The target was an autophagy-related protein from a flowering plant (Pentapetalae), or possibly one domain of it: MGKAKSFKDEFTFEQRLDEATDMLAKYPDRVPVIAEKYSRTDLPVLEKKKFLVPKDMSVGHFIHILSGRLRLAPGKALFVFVKDTLPQTSCLLNSVYETYKDEDGFLYMCYSSEKTFGGVATVL

The starting design was an 83-residue minibinder: DEELKKLRKELKKRKRAVEEMDYEVDLMALRLYIKGMGGGEKEIMKILKEMAEILDEMYKELNKMIDEVEEEMERRRKKKKQQ

Co-folded model of the target and the binder:
């Protein structure tokens, strides 16, 4: 089944670039983020993958949004990864965006219940 | 065929509107969380959570409808190729 396709599998580079460009133009004080489930975690899959996050929001604030959307019980662990790196929760999303944004204009993140991604845990 | 393309376009337009509402609900909920909760703000947060749930359901339904339209368009394209 093609139901769990990644955002990059669903849309061409040009479609993704056009979308990110439009989002940045319409919402200049936010950054476009794609959040997808890490394949080996027991967390639910979000059908909504696209988020617009204020530039002055921290990674921790974004994790709060994801936890609410995933309807996680209080205290359930939730981590987000960028390119196999676990950014500090105090980092601003804009800083993470500027450092790790994809060539299509989106920041790609994976969410997991564990600090380990691909067998290697990294803290920024 | 033209009707299916028009329907797909309309469904995608509605999906975009739902996505934009979702962005605003997330932002409002976060700003209330950061501000801290007085008694009245607890009720507003409850309403925002209910709105988020409704938008999630609408998003799922729109995706399902778009998938069905695209599957029918693919069936028609394959039938034309076999001729």
């Amino acid at each position: 089944m093609g139901k769990a396709k990644s955002f990059k599998d669903e849309f061409t580079f040009e479609q993704r670039l056009d979308e990110a460009t439009d989002m940045l133009a319409k919402y200049p004080d936010r950054v476009p983020v794609i959040a997808e489930k890490y394949s080996r975690t027991d967390l639910p899959v979000l059908e909504k993958k696209k988020f617009l996050v204020p530039k002055d929001m921290s990674v921790g604030h974004f994790i709060h949004i994801l936890s609410g959307r995933l309807r996680l019980a209080p205290g359930k662990a939730l981590f987000v990864f960028v390119k196999d790196t676990l950014p500090q929760t105090s980092c601003l999303l804009n800083s993470v965006y500027e450092t790790y944004k994809d060539e299509d204009g989106f920041l790609y993140m994976c969410y997991s219940s564990e600090k380990t991604f691909g067998g290697v845990a990294t803290v920024l | 065929d033209e009707e299916l393309k028009k329907l797909r376009k309309e469904l995608k337009k509605r999906k975009r509107a739902v996505e934009e509402m979702d962005y605003e609900v997330d932002l409002m909920a976060l700003r209330l969380y950061i501000k801290g909760m007085g008694g009245g703000e607890k009720e507003i947060m409850k309403i925002l959570k209910e709105m988020a749930e409704i938008l999630d359901e609408m998003y799922k339904e729109l995706n399902k409808m778009i998938d069905e339209v695209e599957e029918e368009m693919e069936r028609r394209r394959k039938k034309k190729k076999q001729q």

The site centered on a target strand carrying K50, F51, L52 and P54, preceded by a loop with E47 and K48. Around it lay the target's E19, M23, Y27 and R30, and a helix bearing H61, H64, I65 and R69, with M57 and R71 in the flanking loops. It was thus a surface that mixed nonpolar patches with many positive charges. Every structure and outcome described here came from computational prediction, and none was measured at the bench.

The binder met this site mainly through its first helix, where Y23, L27, L30, Y33 and I34 supplied packing and D22, E24 and D26 were among the residues forming salt bridges. Its second helix contributed E53, D56, Y59 and N63. All replacements below were made in the binder.

Trial 1, Y23D, was predicted to boost binding. The binder's tyrosine had rested against target M23, F51 and L52. Aspartate gave up M23 but stayed against F51 and L52, adding a salt bridge to target K48 and a hydrogen bond to the backbone of L52. An exposed strand offers polar backbone groups even where its side chains are greasy, which probably suited the short acid. Elsewhere, binder E19 gained a backbone hydrogen bond with target K48 and binder E20 engaged target Y27, while binder L30 drew away from target M57 and I65. Y23D was carried forward.

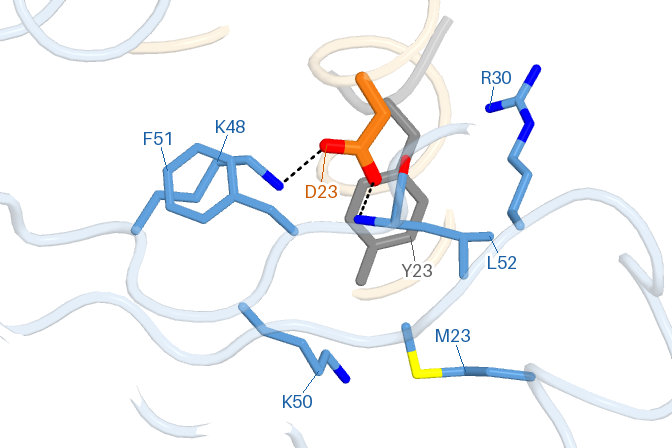
Y23D is shown with the old side chain in gray, the new one in orange, and target residues including M23, K48, F51 and L52 in blue. Here and below, any dashes link polar atoms that lie close in one sampled model; the text goes by what most predictions agree on, which may be fewer bonds.

In trial 2, L27Q/L30S, predicted binding was greatly reduced relative to the best design so far. Binder Q27 kept the leucine's contact with target P54 and added packing and a hydrogen bond with target R30. Binder L30 had leaned on target H61 and H64, whereas serine only grazed M57 and I65. A new hydrogen bond may have been poor payment for the lost nonpolar surface, but this trial could not separate the two replacements. Both were dropped.

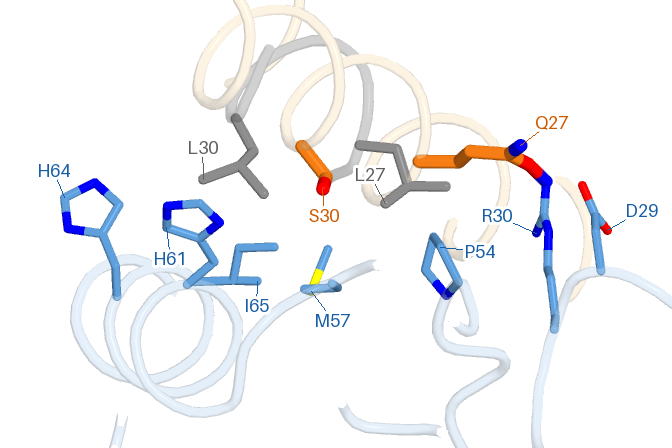
L27Q/L30S is shown among target residues including R30, P54, M57, H61, H64 and I65.

Trial 3 introduced K12R/E20R, which was predicted to be beneficial. Binder K12 had no stable partner, and arginine there merely brushed target F11 and Q15. At binder position 20, glutamate had formed a salt bridge with target K26 and a hydrogen bond with Y27. Arginine lost these but lay against both Y27 and L52, so its long side chain may have covered enough surface to offset the nearby positive charge of target K48. Binder E19 also settled against target K50, while binder R16 lost its salt bridge to target E19. Both replacements were kept.

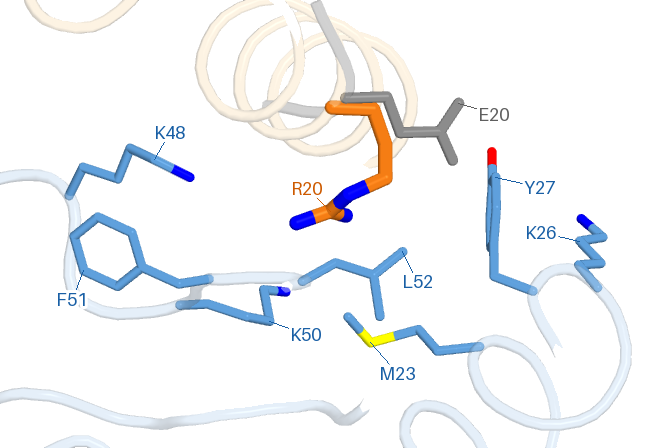
E20R is shown with target residues including K26, Y27, K48 and L52.

K64R, in trial 4, was predicted to be neutral. Neither side chain at this position on the binder's second helix made a lasting contact with the target, and the charge was the same. The lysine stayed.

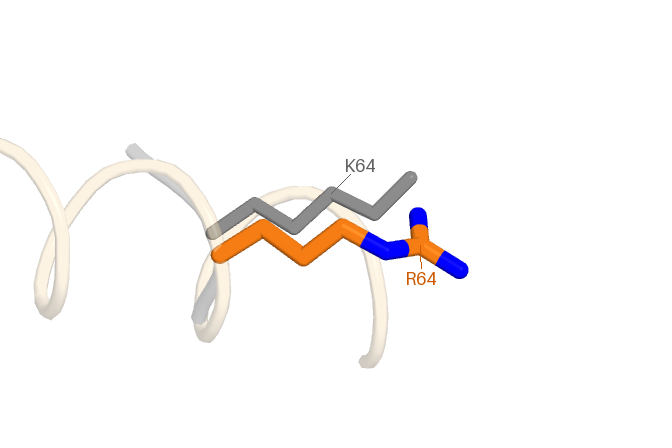
K64R is shown with no target residue near enough to be drawn.

Trial 5 made the reversal D23Y and was predicted to diminish binding sharply. Tyrosine regained target M23 and lay against K48, F51 and L52, but the salt bridge to K48 and the hydrogen bond to the L52 backbone disappeared. Binder E19 also lost its backbone hydrogen bond with target K48, and binder R20 left target Y27. Extra bulk apparently could not substitute for the aspartate's polar interactions, and D23 was retained.

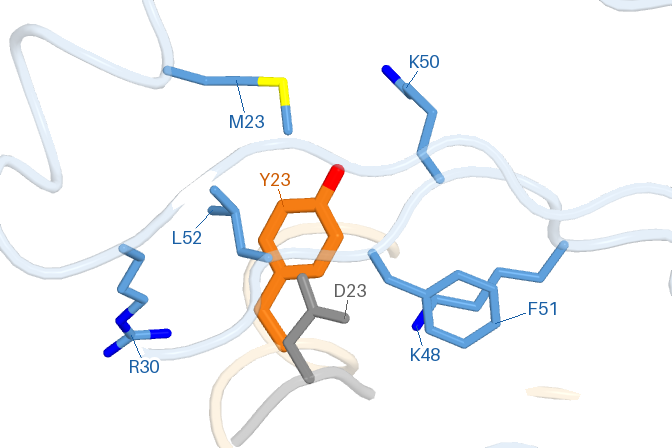
D23Y is shown beside target M23, K48, F51 and L52.

With D22Q in trial 6, predicted binding was improved. The binder's aspartate had touched target K48 and R69 and formed a salt bridge with R69, whereas glutamine kept only the K48 contact. The contacts therefore did not explain the gain. One possibility is that glutamine, generally a better helix former than aspartate, steadied the helix next to binder D23. D22Q joined the best design so far.

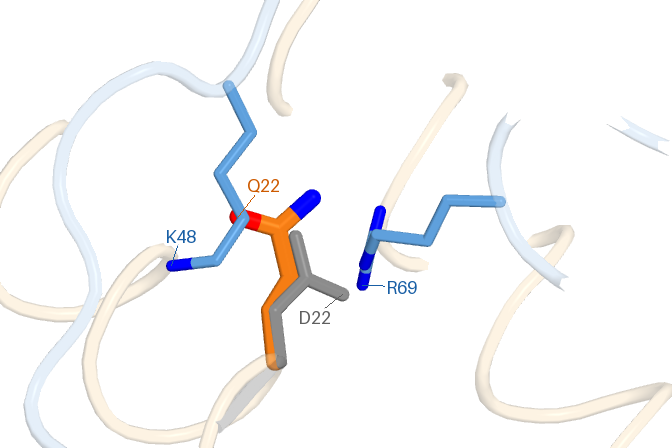
D22Q is shown with target K48 and R69.

Trial 7, K60Y, left predicted binding unchanged. Lysine and tyrosine alike only skimmed target E47, so the aromatic ring found no new surface to cover. It was not adopted.

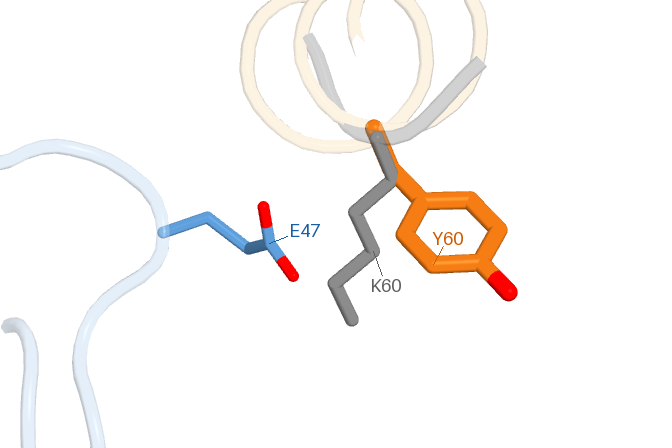
K60Y is shown near target E47.

The reversal R12K in trial 8 was predicted to be neutral. The binder lost a glancing contact with target F11, and its N63 gained packing against target E47. Since undoing K12R cost essentially nothing, E20R was the likelier source of the gain in trial 3. The best design so far kept R12.

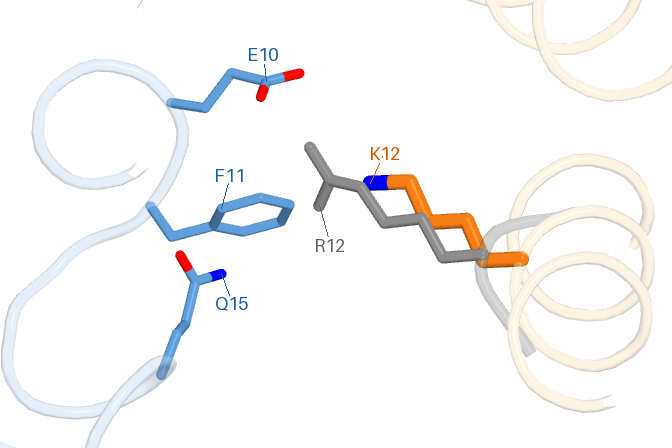
R12K is shown with target E10, F11 and Q15.

Trial 9 combined R16Y/D26W and was predicted to be deleterious. Binder position 16 stayed at the fringe, with faint contacts to target E19 and K50 and, as tyrosine, F11. At binder position 26, tryptophan spread over target I65, G68 and R69 but could not make the aspartate's salt bridge to R69. Losing that charge pair was a plausible cause, although neither replacement was tested alone. The pair was discarded.

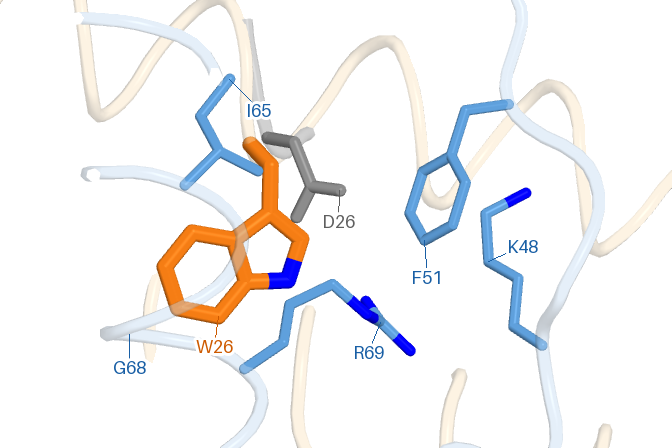
D26W is shown with target residues including I65, G68 and R69.

Predicted binding was about the same after Y33R in trial 10. Arginine lay against target H64 as the tyrosine had, and added a hydrogen bond to it. Exposed hydrogen bonds compete with water, which may be why this one brought no clear benefit. The binder kept Y33.

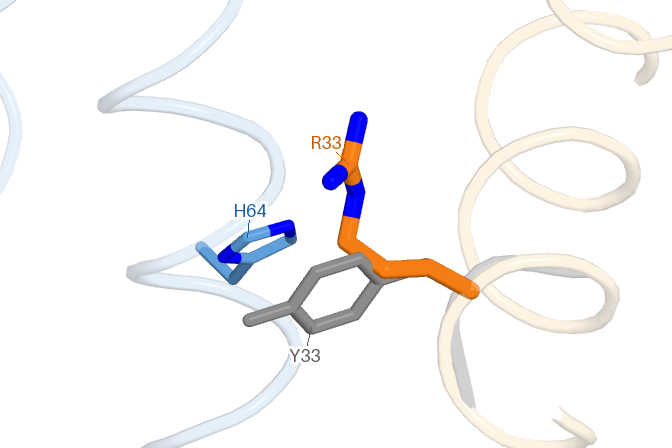
Y33R is shown next to target H64.

Y59H, in trial 11, was predicted to have little effect on binding. Histidine preserved the tyrosine's packing against target E47 and K48, suggesting that a smaller ring served this loop about equally well. The replacement was not carried forward.

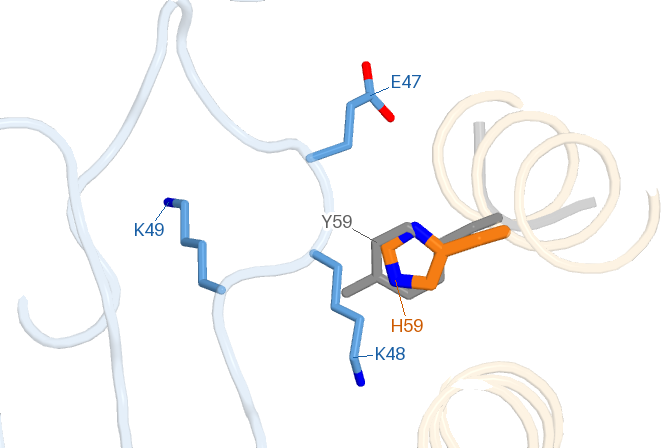
Y59H is shown with target E47, K48 and K49.

Trial 12, L30R, was predicted to diminish binding. In the best design so far, binder L30 nestled among target M57, H61, H64 and I65. Arginine kept the histidines but lost the nonpolar M57 and I65, and binder I34 came away from target H61. A long, charged side chain seemed a poor match for this partly hydrophobic patch, and leucine remained.

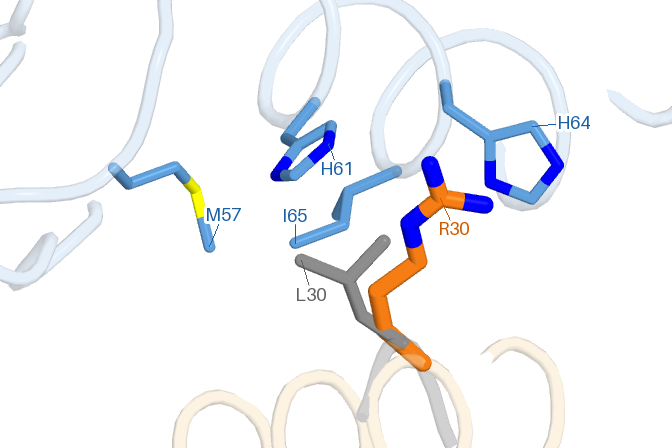
L30R is shown among target M57, H61, H64 and I65.

In trial 13, D23S was predicted to be strongly deleterious. Serine still hydrogen-bonded to the backbone of target L52, but lost the salt bridge to K48 and the packing against F51 and L52. The backbone bond alone was evidently not enough, and the binder kept its aspartate.

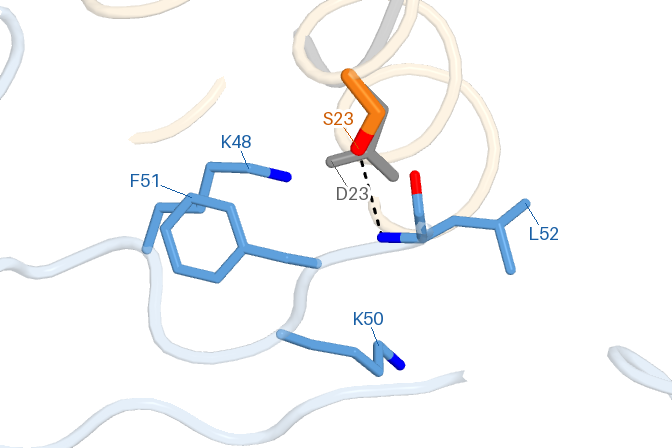
D23S is shown with target K48, K50, F51 and L52.

Trial 14 made D23L, and predicted binding was greatly reduced. The variant could not be placed reliably on the target, so there were no new contacts to inspect. Leucine resembles aspartate in its branching, but its side chain can neither pair with target K48 nor hydrogen-bond to the L52 backbone, which pointed to the carboxylate as the important feature. The replacement was rejected.

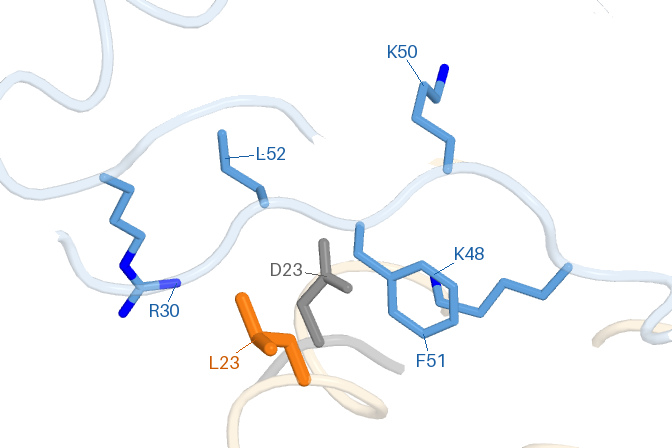
D23L is shown with target residues including K48, F51 and L52.

L30P, in trial 15, was predicted to be deleterious. Of the leucine's target partners, M57, H61, H64 and I65, proline retained only H61, and binder Y33 lost its contact with target H64. Proline lacks a backbone amide hydrogen and tends to bend helices, so the disturbance may have spread beyond the replaced residue. It was not kept.

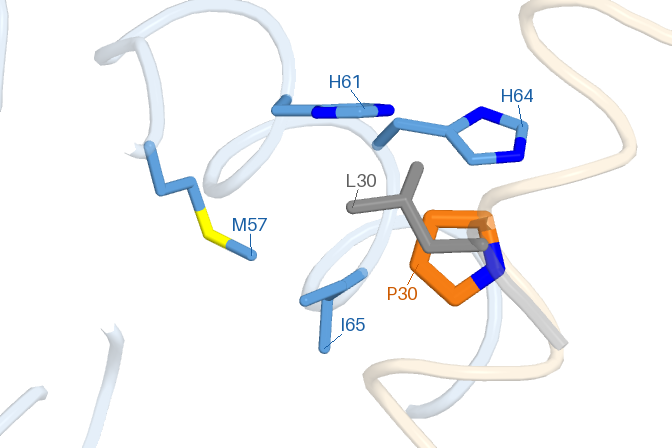
L30P is shown facing target M57, H61, H64 and I65.

Predicted binding was reduced by L30G/Y59F in trial 16. Glycine at binder position 30 left the leucine's patch almost uncovered, with just a faint contact to target H61. Binder F59 rested on target E47 and K48 as tyrosine had. These contacts, and glycine's tendency to loosen helices, made L30G the likelier cause, though it was not isolated. Neither replacement was adopted.

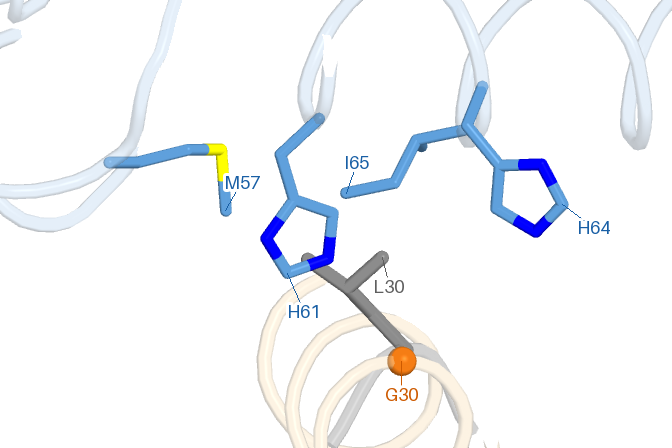
L30G is shown with target M57, H61, H64 and I65.

Trial 17, Q22M, was predicted to be neutral. Methionine kept the glutamine's contact with target K48 and also reached R69. Both residues are uncharged and comfortable in helices, consistent with the idea that these properties mattered more here than a salt bridge. The binder retained Q22.

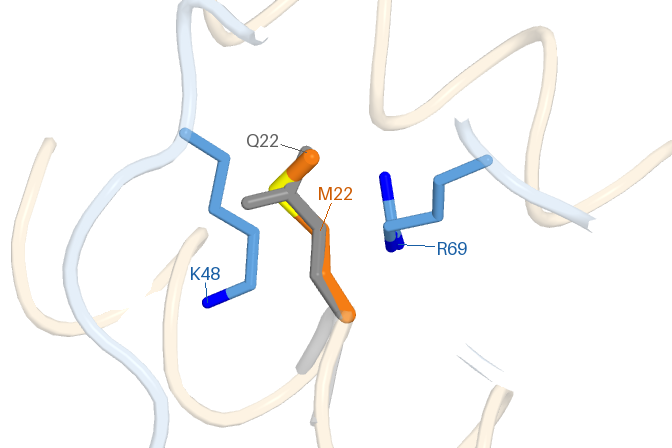
Q22M is shown beside target K48 and R69.

In trial 18, D26T/D56W was predicted to diminish binding severely. Both binder aspartates had formed salt bridges with target R69, and D26 had also touched target I65. No dependable bound arrangement emerged for the variant. Stripping R69 of its acidic partners may have been responsible, but the bulk of tryptophan or threonine's weak helix preference could also have contributed. Both aspartates stayed.

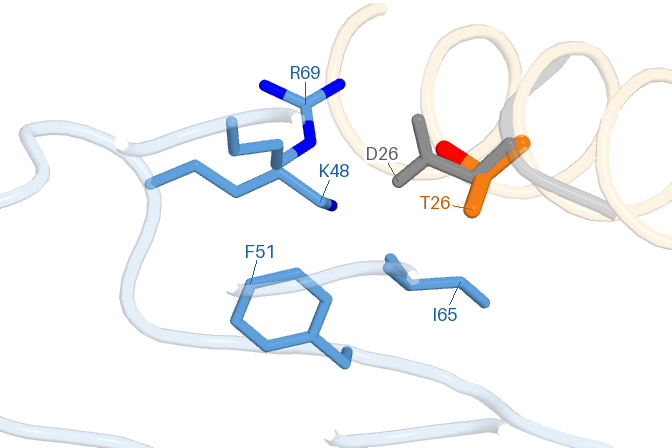
D26T is shown with the variant laid onto the earlier design's pose, alongside target K48, F51, I65 and R69.

Trial 19 tested L30S alone, and predicted binding was essentially unchanged. Serine lost target M57 and H64 but stayed against H61 and I65, and its new hydrogen bond to H61 may have compensated. A large hydrophobic residue was therefore not essential at binder position 30. This cast suspicion on L27Q, or the combination, in trial 2, although the surrounding design had changed since then. Leucine was retained.

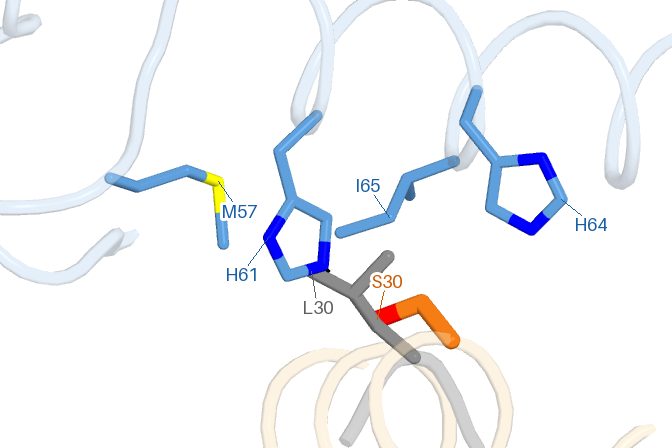
L30S is shown among target M57, H61, H64 and I65.

The best design overall was the one reached in trial 6. It carried K12R/E20R/D22Q/Y23D, had a confidently modelled interface, and was predicted to bind far better than the start.

Its sequence was: DEELKKLRKELRKRKRAVERMQDEVDLMALRLYIKGMGGGEKEIMKILKEMAEILDEMYKELNKMIDEVEEEMERRRKKKKQQ

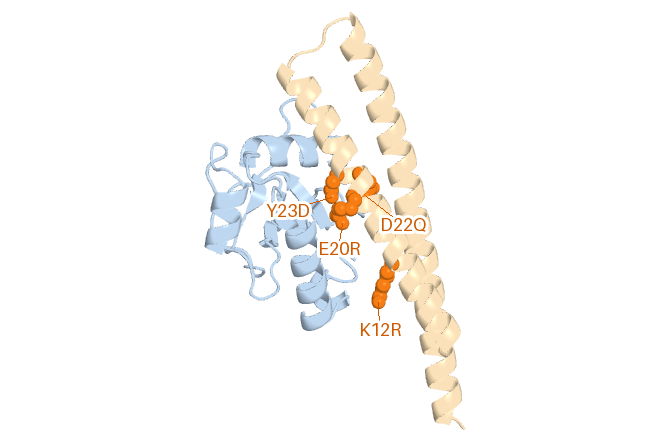
The whole final complex is shown with the target in pale blue, the binder in pale orange, and the side chains of K12R/E20R/D22Q/Y23D as orange spheres.

Most clearly, the predictions favored aspartate at binder position 23, where it paired with target K48, hydrogen-bonded to the L52 backbone and fitted against F51 and L52. Tyrosine, serine and leucine there were all strongly disfavored. Nearby, the predictions appeared to favor arginine at binder position 20, lying across target Y27 and L52, and preferred an uncharged, helix-friendly glutamine or methionine at position 22. They also supported keeping binder D26 and D56 opposite target R69, and binder L27 on target P54, although that evidence came only from paired replacements.

At binder position 30, the predictions accepted leucine or serine, both of which reached target H61 and I65 in the final setting. They argued against arginine, proline and probably glycine there. Binder positions 33 and 59 tolerated replacements that preserved their packing on target H64 and on E47 and K48, respectively, while the replacements tried at peripheral binder positions 12, 60 and 64 made little predicted difference.